Designing a minibinder against ribonuclease VapC

The surface covered by the binder on its target, ribonuclease VapC from Chloroflexota, had two parts. One was a short strand with its flanking loops near the C-terminus. The other was a neighboring helix bearing both charged and nonpolar side chains. All structures and binding outcomes here came from computation rather than experiment.

Target sequence: MRYLLDTNICIYCINRRYPQLFDRVLLEHREFGVSISAISKAEMYAGSHRRRVPARYRQEQDEFLSYFPSLPFDDAAADIYGQIHARLRDRGQLMGVADMQIAAIAMANDLTVVTHDLRGFTRLSDLPIEDWTVA

Starting binder, 94 residues: MKKKLLPFEKEDENQIQFILAVIDKDGKIILLSPIQQNFDPDSPKIKKKKKKFKRNFERKKKYLEKKLGAEIVNDDEEFDKYMAEIKKAVKELQ

Backbone model:
Amino acid sequence: MRYLLDTNICIYCINRRYPQLFDRVLLEHREFGVSISAISKAEMYAGSHRRRVPARYRQEQDEFLSYFPSLPFDDAAADIYGQIHARLRDRGQLMGVADMQIAAIAMANDLTVVTHDLRGFTRLSDLPIEDWTVA
Amino acid sequence: MKKKLLPFEKEDENQIQFILAVIDKDGKIILLSPIQQNFDPDSPKIKKKKKKFKRNFERKKKYLEKKLGAEIVNDDEEFDKYMAEIKKAVKELQ
Repeated sequence: MRYLLDTNICIYCINRRYPQLFDRVLLEHREFGVSISAISKAEMYAGSHRRRVPARYRQEQDEFLSYFPSLPFDDAAADIYGQIHARLRDRGQLMGVADMQIAAIAMANDLTVVTHDLRGFTRLSDLPIEDWTVA
Repeated sequence: MKKKLLPFEKEDENQIQFILAVIDKDGKIILLSPIQQNFDPDSPKIKKKKKKFKRNFERKKKYLEKKLGAEIVNDDEEFDKYMAEIKKAVKELQ
């Protein structure tokens, strides 16, 4: 079993928002395997290329990203994204585009999404979800 | 005293929820993992998917028991002692 971090979990590790989160991520990576999506990397790079972001923050981000394999938003994920989008649209429950893409990558790779937004991702069937931000 | 591992399971028609909590000797929660999956009730594979999800939880429970040197709490009275605090911590995350 392998994990895919959502974007906010990555940010929380870098910002030390939850003191033990990064240690938990490393523990889980060693035993089960943790990945990051290209979608999350794109969001993080967009944030770090804003004006007045210190070079130290970019260095810490690059170091964090180097620990984990990156998964693409490929054709298999794109097809699953289409299925997610159609189902959520019919229910009036659309998620943000990046979150639907992350979910699609996880489903294409049989992964569990690690997130603090349990309510967001639980709109989807057949996607296991975990929250590691406590303790 | 040993650390305590508290597994919680709730299964509804289309959802399985687990909580894994590890509590140190002083009663402090040192790990808390809400874990859940929703299932499509019309899926012909729903039984297989539920079985896989439960198996993955058992594997993770066994790993944490071994890695952290924790003892699984089987006593209902001891389990209930911690459950209110765990549920509070989970709700504050959501």

The binder's third strand ran along the C-terminal segment, with P34, Q36 and N38 making backbone hydrogen bonds to target D131, I129 and D126, respectively. Its first helix reached from target D126 and P128 across to E28 and F32. Each variant was made from, and compared with, the best design so far, called the incumbent. Replacements always refer to binder residues.

1. K60->Y replaced a first-helix lysine that formed salt bridges with target E28 and E130, hydrogen-bonded to Y3, rested against F32 and lay near R24. What followed was a large impairment of predicted binding. The variant could not be placed reliably on the target, and the lysine stayed. A bulky, neutral ring was probably a poor substitute for a positive charge between two carboxylates.

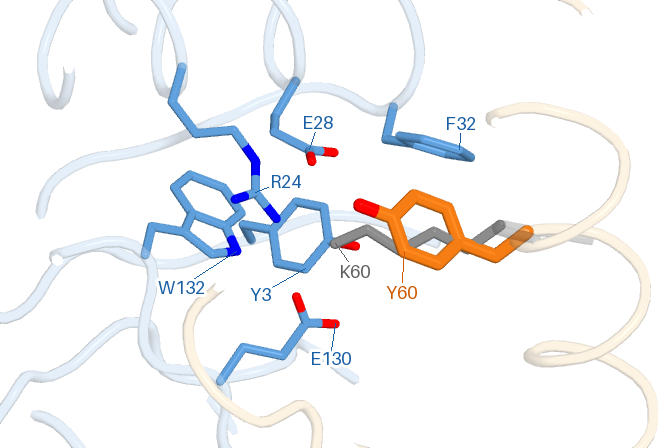
K60->Y laid onto the earlier design's pose, with the old side chain gray, the new one orange, and target Y3, R24, E28, F32, E130 and W132 blue. These views use one predicted model apiece and draw its polar contacts as dashes; only those that persist from model to model count as bonds in the text.

2. R59->A shortened the adjacent arginine, which leaned on target F32. This form was predicted to grip the target about as tightly as the incumbent and was not kept. Alanine made no lasting contact, while binder Y63 picked up target L27. Either the arginine contributed little or the new contact offset its loss.

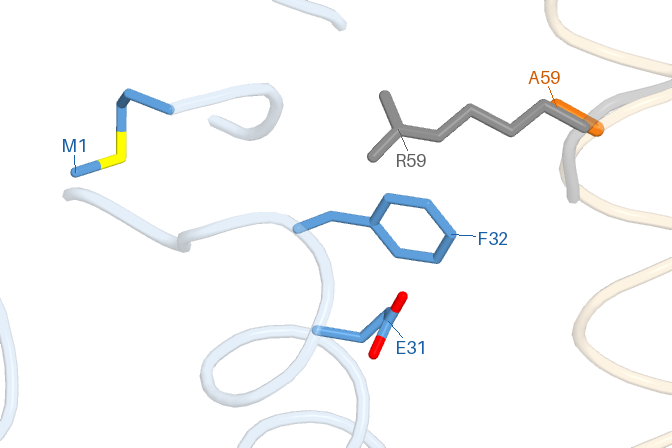
R59->A with target M1, E31 and F32.

3. S33->T added a methyl group to a third-strand serine that hydrogen-bonded to target R24. The binder's modelled hold was stronger, and this variant became the incumbent. Threonine made the same hydrogen bond, so the contacts did not explain the gain. Its beta-branched side chain favors extended backbones and may have steadied the strand.

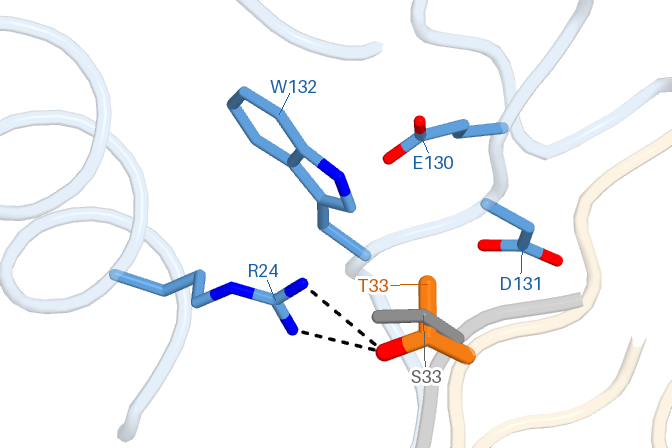
S33->T with target R24, E130, D131 and W132.

4. N56->D put a negative charge at a first-helix position that had no stable contact with the target. Predicted affinity came out roughly level, and the incumbent stood. The aspartate did lie against target R2 and form a salt bridge with it. Such a pair may only just repay the cost of drawing both charges away from water.

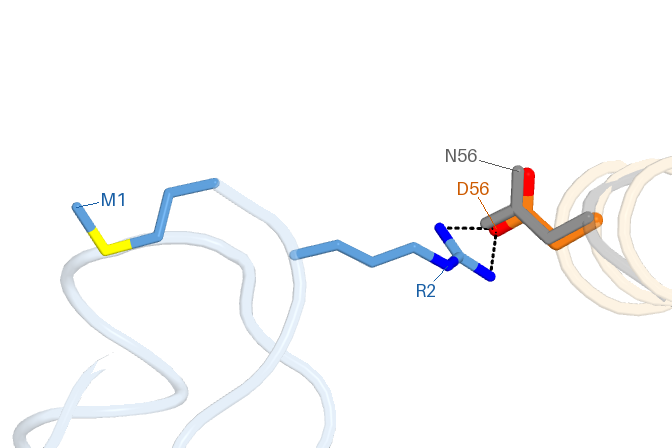
N56->D with target M1 and R2.

5. F39->H changed a loop phenylalanine that only grazed target S125 and D126. Predicted engagement of the target waned sharply, and the variant was dropped. Histidine grazed the same residues, while binder N38 gained packing against target T122 and binder Q37 lost it against target L127. These small shifts hardly explained so large a loss. Perhaps the nonpolar ring had supported the binder's own structure where the strand ended.

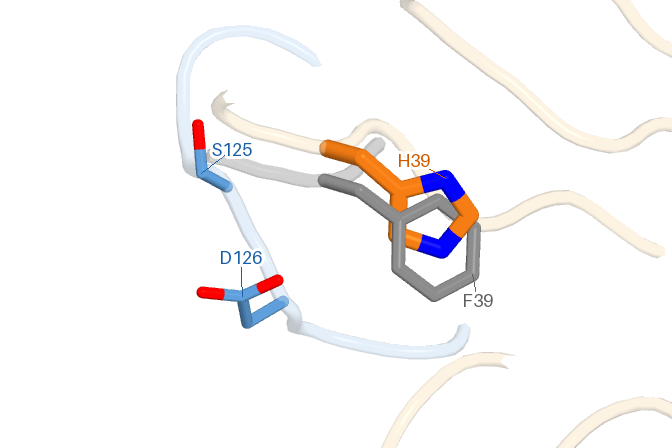
F39->H with target S125 and D126.

6. Y63->F removed the hydroxyl from a first-helix tyrosine lying against target E31 and F32. The replacement seemed to help predicted binding and was carried forward alongside T33. Phenylalanine kept both contacts and added target L27, and binder L32 gained a backbone hydrogen bond to target V134. A fully nonpolar ring probably suited the leucine and phenylalanine of this patch better.

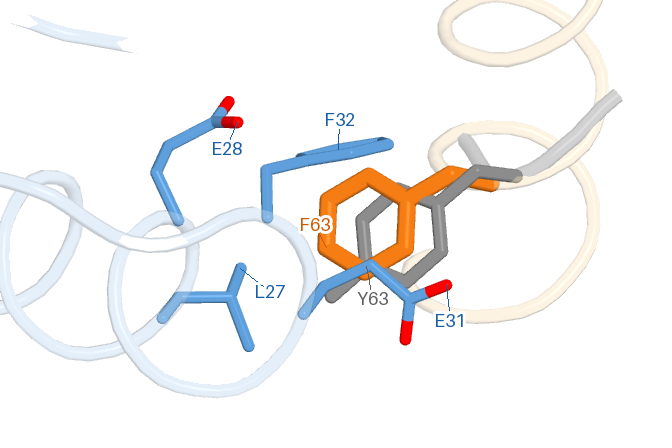
Y63->F with target L27, E28, E31 and F32.

7. I35->V trimmed one carbon from a third-strand isoleucine that sat against target E130. The computed consequence was impaired binding, so isoleucine remained. Valine still touched E130, but the backbone bond between binder L32 and target V134 disappeared. Since both side chains suit a strand, the extra bulk of isoleucine may have helped seat it.

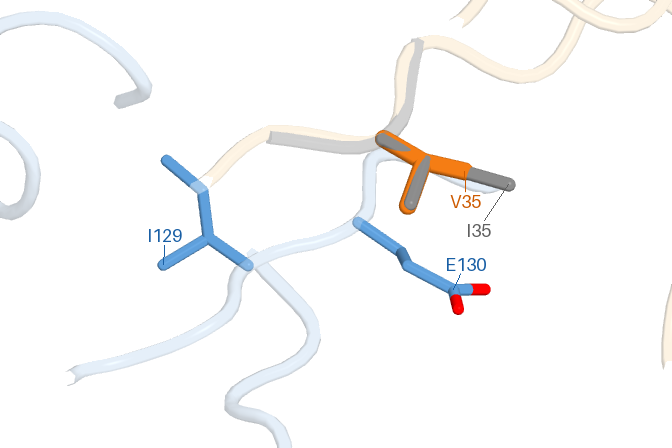
I35->V with target I129 and E130.

8. I30->A/L32->Y/Q37->W altered three third-strand residues. I30 had brushed target A135, L32 had held target V134 through packing and a backbone bond, and Q37 had lain across target D126, L127 and P128. This form was expected to grip less tightly and was set aside. Alanine lightly touched target Q20 and A135, and both aromatics kept their predecessors' packing partners. However, the backbone bond to V134 was lost, as were the salt bridge and packing between binder K49 and target D126. The larger rings may have disturbed the fit, but no single replacement could be blamed.

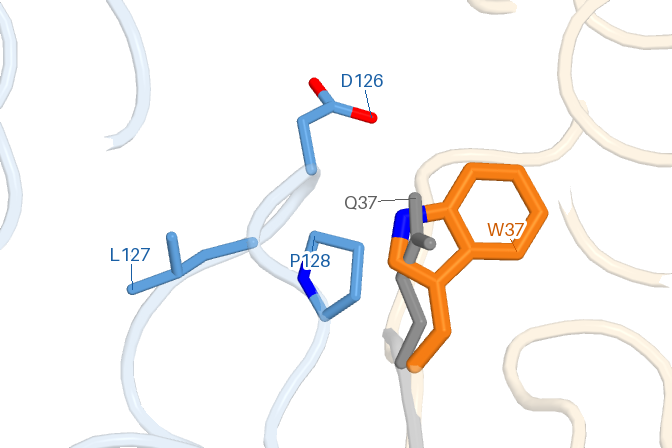
Q37->W with target D126, L127 and P128.

9. P7->S replaced a first-strand proline that had no regular partner on the target. The binder's predicted hold was essentially unchanged, and proline stayed. Serine found no partner either, which suggested that this position had little bearing on the interface.

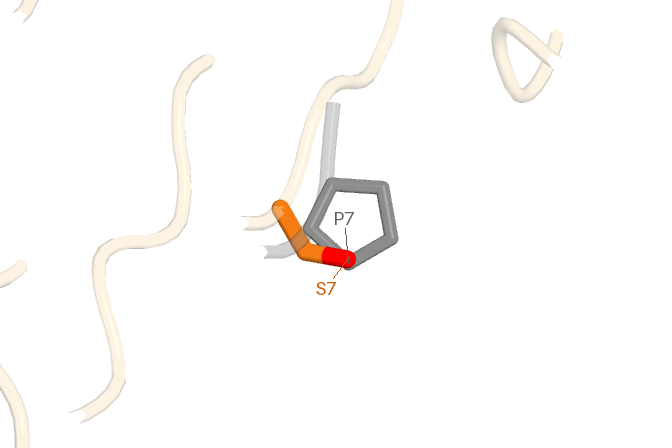
P7->S, with no target residue near enough to be drawn.

10. Q36->M exchanged a third-strand glutamine that touched target T122 and paired through its backbone with target I129. Computed affinity registered as about flat, leaving the incumbent in place. Methionine preserved both interactions and also reached target L118. The backbone bond, available to either residue, probably mattered more than the added nonpolar contact.

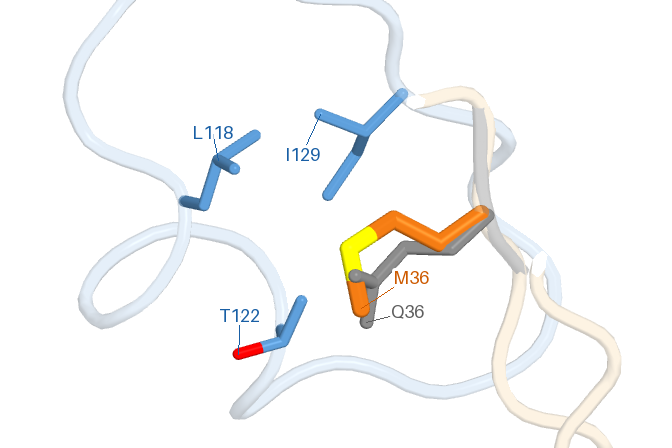
Q36->M with target L118, T122 and I129.

11. I30->K/L31->K/F39->R put positive charges in place of three nonpolar residues in the third strand and following loop. Each had made only glancing contact: I30 with target A135, L31 with target R24, V134 and A135, and F39 with target S125 and D126. Modelled engagement fell steeply, and the variant was discarded. No dependable bound arrangement emerged. The charges may have disrupted the binder's own packing, and the loss of F39 echoed variant 5, although the three effects could not be separated.

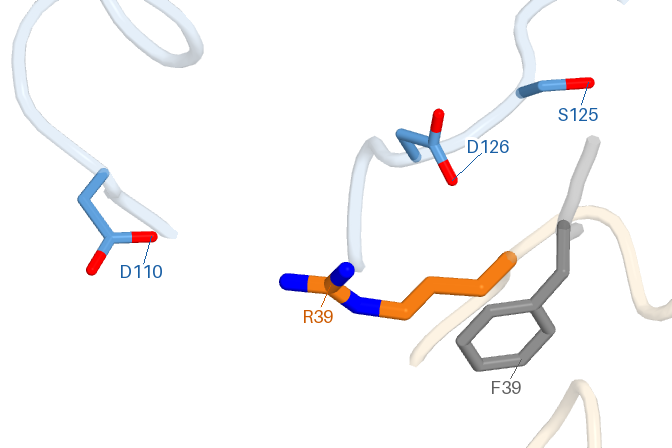
F39->R laid onto the earlier design's pose, with target D110, S125 and D126.

12. R59->K kept the positive charge of a first-helix residue that rested on target F32 and lay close to the likewise positive target R2. The change appeared neutral for predicted binding and was not adopted. Lysine remained near R2 but no longer reached F32, again suggesting that this packing was dispensable. The backbone bond from binder L32 to target V134 also vanished, a warning against attributing the losses in variants 7 and 8 to that bond alone.

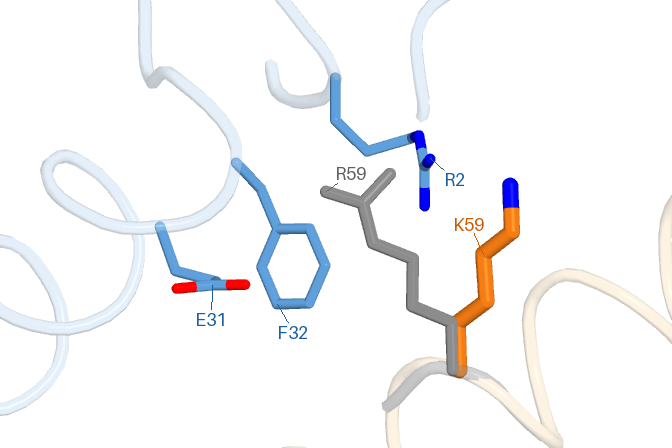
R59->K with target R2, E31 and F32.

13. L32->V/F57->V/K67->E combined one third-strand replacement with two in the first helix. L32 had packed against and backbone-bonded to target V134, F57 had lacked a consistent target contact, and K67 had touched target L27 near the positive target R30. The result was an enhancement of predicted binding, and all three entered the incumbent. V32 kept its interactions and added target A135, V57 remained unengaged, and E67 only skimmed target L27. Elsewhere, binder L31, P34 and F63 gained packing against target R24, V134 and E28, respectively, while binder K60 lost it against target F32. A strand-favoring valine and relief of charge repulsion were both plausible causes, but neither was tested alone.

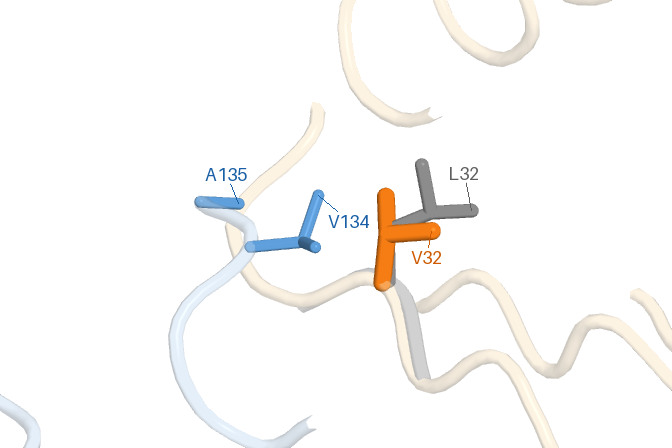
L32->V with target V134 and A135.

14. L31->Q introduced an amide in place of the third-strand leucine now lying against target R24. This form gripped about as tightly in the prediction, so leucine was retained. Glutamine kept the packing and added a hydrogen bond to R24, which perhaps merely replaced bonds to water.

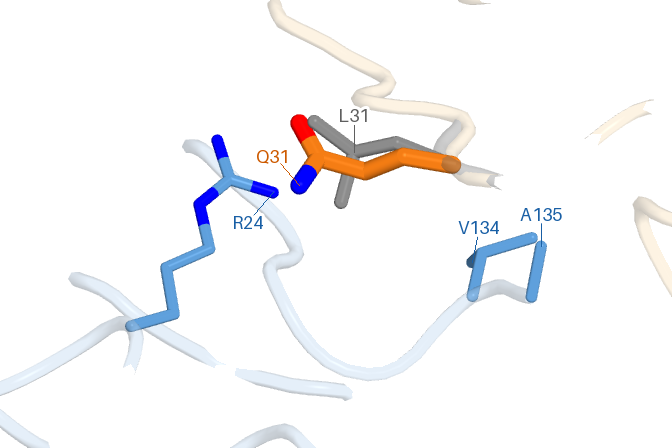
L31->Q with target R24, V134 and A135.

15. I35->W/K52->S/K60->V enlarged the strand residue resting on target E130 and removed two first-helix lysines. K52 had formed a salt bridge with target D110, while K60 had bridged target E28 and E130 and hydrogen-bonded to Y3. The binder's computed hold was far weaker, and the variant was rejected. Its position on the target was too uncertain to assign contacts. Losing K60 was a likely contributor, given variant 1, though crowding by tryptophan or the missing K52 charge could also have mattered.

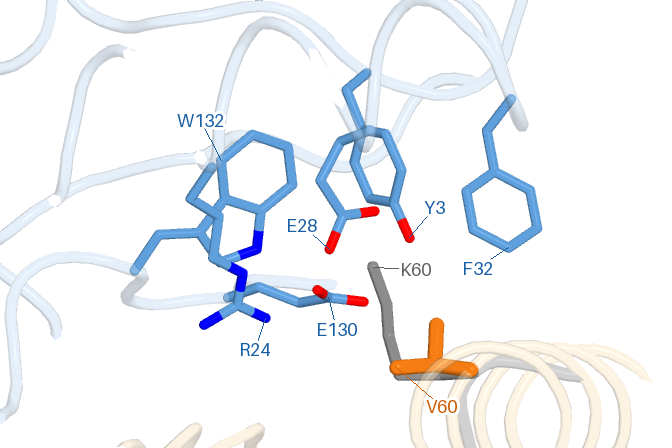
K60->V laid onto the earlier design's pose, with target Y3, R24, E28, F32, E130 and W132.

16. N56->D was tried again on the newer incumbent, where the asparagine faintly touched target R2. Predicted affinity showed no real movement, and asparagine stayed. This time aspartate made no persistent contact, and binder K52 lost its salt bridge to target D110. The pairing with R2 in variant 4 thus appeared to be a marginal one.

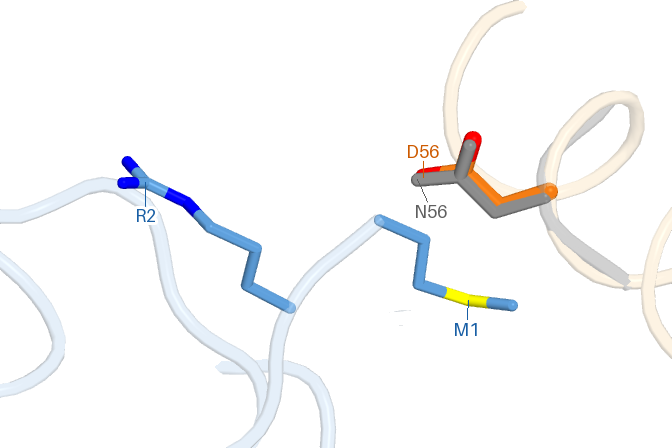
N56->D with target M1 and R2.

17. K51->E reversed the charge of a first-helix lysine that had no sustained contact with the target. Modelled engagement persisted almost unchanged, and the incumbent was kept. Glutamate was equally unengaged, so the sign of the charge here probably mattered little.

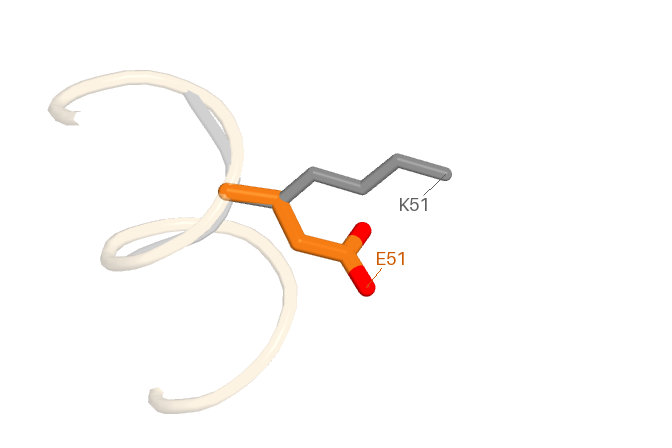
K51->E, with no target residue close enough to show.

The best design overall was variant 13, which carried L32->V/S33->T/F57->V/Y63->F/K67->E relative to the start. It was predicted to bind far better than the starting design, and its interface was modelled with confidence.

Final binder: MKKKLLPFEKEDENQIQFILAVIDKDGKIILVTPIQQNFDPDSPKIKKKKKKFKRNVERKKKFLEKELGAEIVNDDEEFDKYMAEIKKAVKELQ

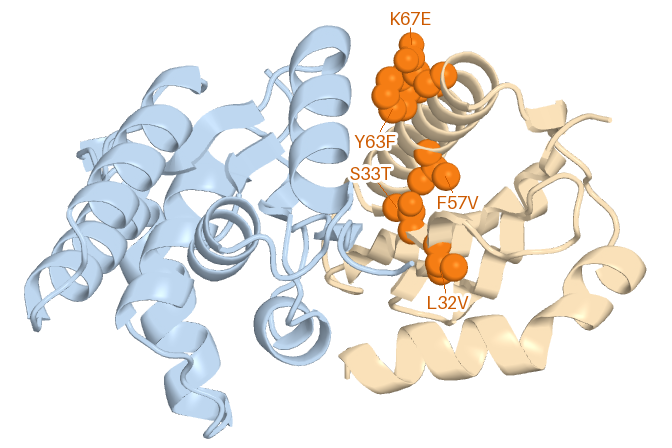
The whole final complex, with the target pale blue, the binder pale orange and the side chains that differ from the start as orange spheres.

Against this target, the predictions favored a binder strand paired along the C-terminal segment, with backbone bonds from binder positions 32, 34, 36 and 38 to target V134, D131, I129 and D126. On that strand, threonine was preferred to serine at 33, facing target R24, and isoleucine to valine at 35, against target E130. On the binder's first helix, they favored lysine at 60 between target E28 and E130, and a nonpolar phenyl ring at 63 beside target L27 and F32. Binder V32, V57 and E67 were supported only as a set. Binder K49 and F53 met target D126 and P128, respectively, but were never varied.

The predictions argued against giving up binder K60, shortening I35 or making F39 polar, even though F39 scarcely reached the target. Combinations that placed large aromatics at binder positions 32 and 37, or positive charges at 30, 31 and 39, were also disfavored. Extra contacts at binder positions 31, 36 and 56 brought no clear computed benefit, so preserving the paired strand and its helix anchors appeared to matter more than adding interactions around them.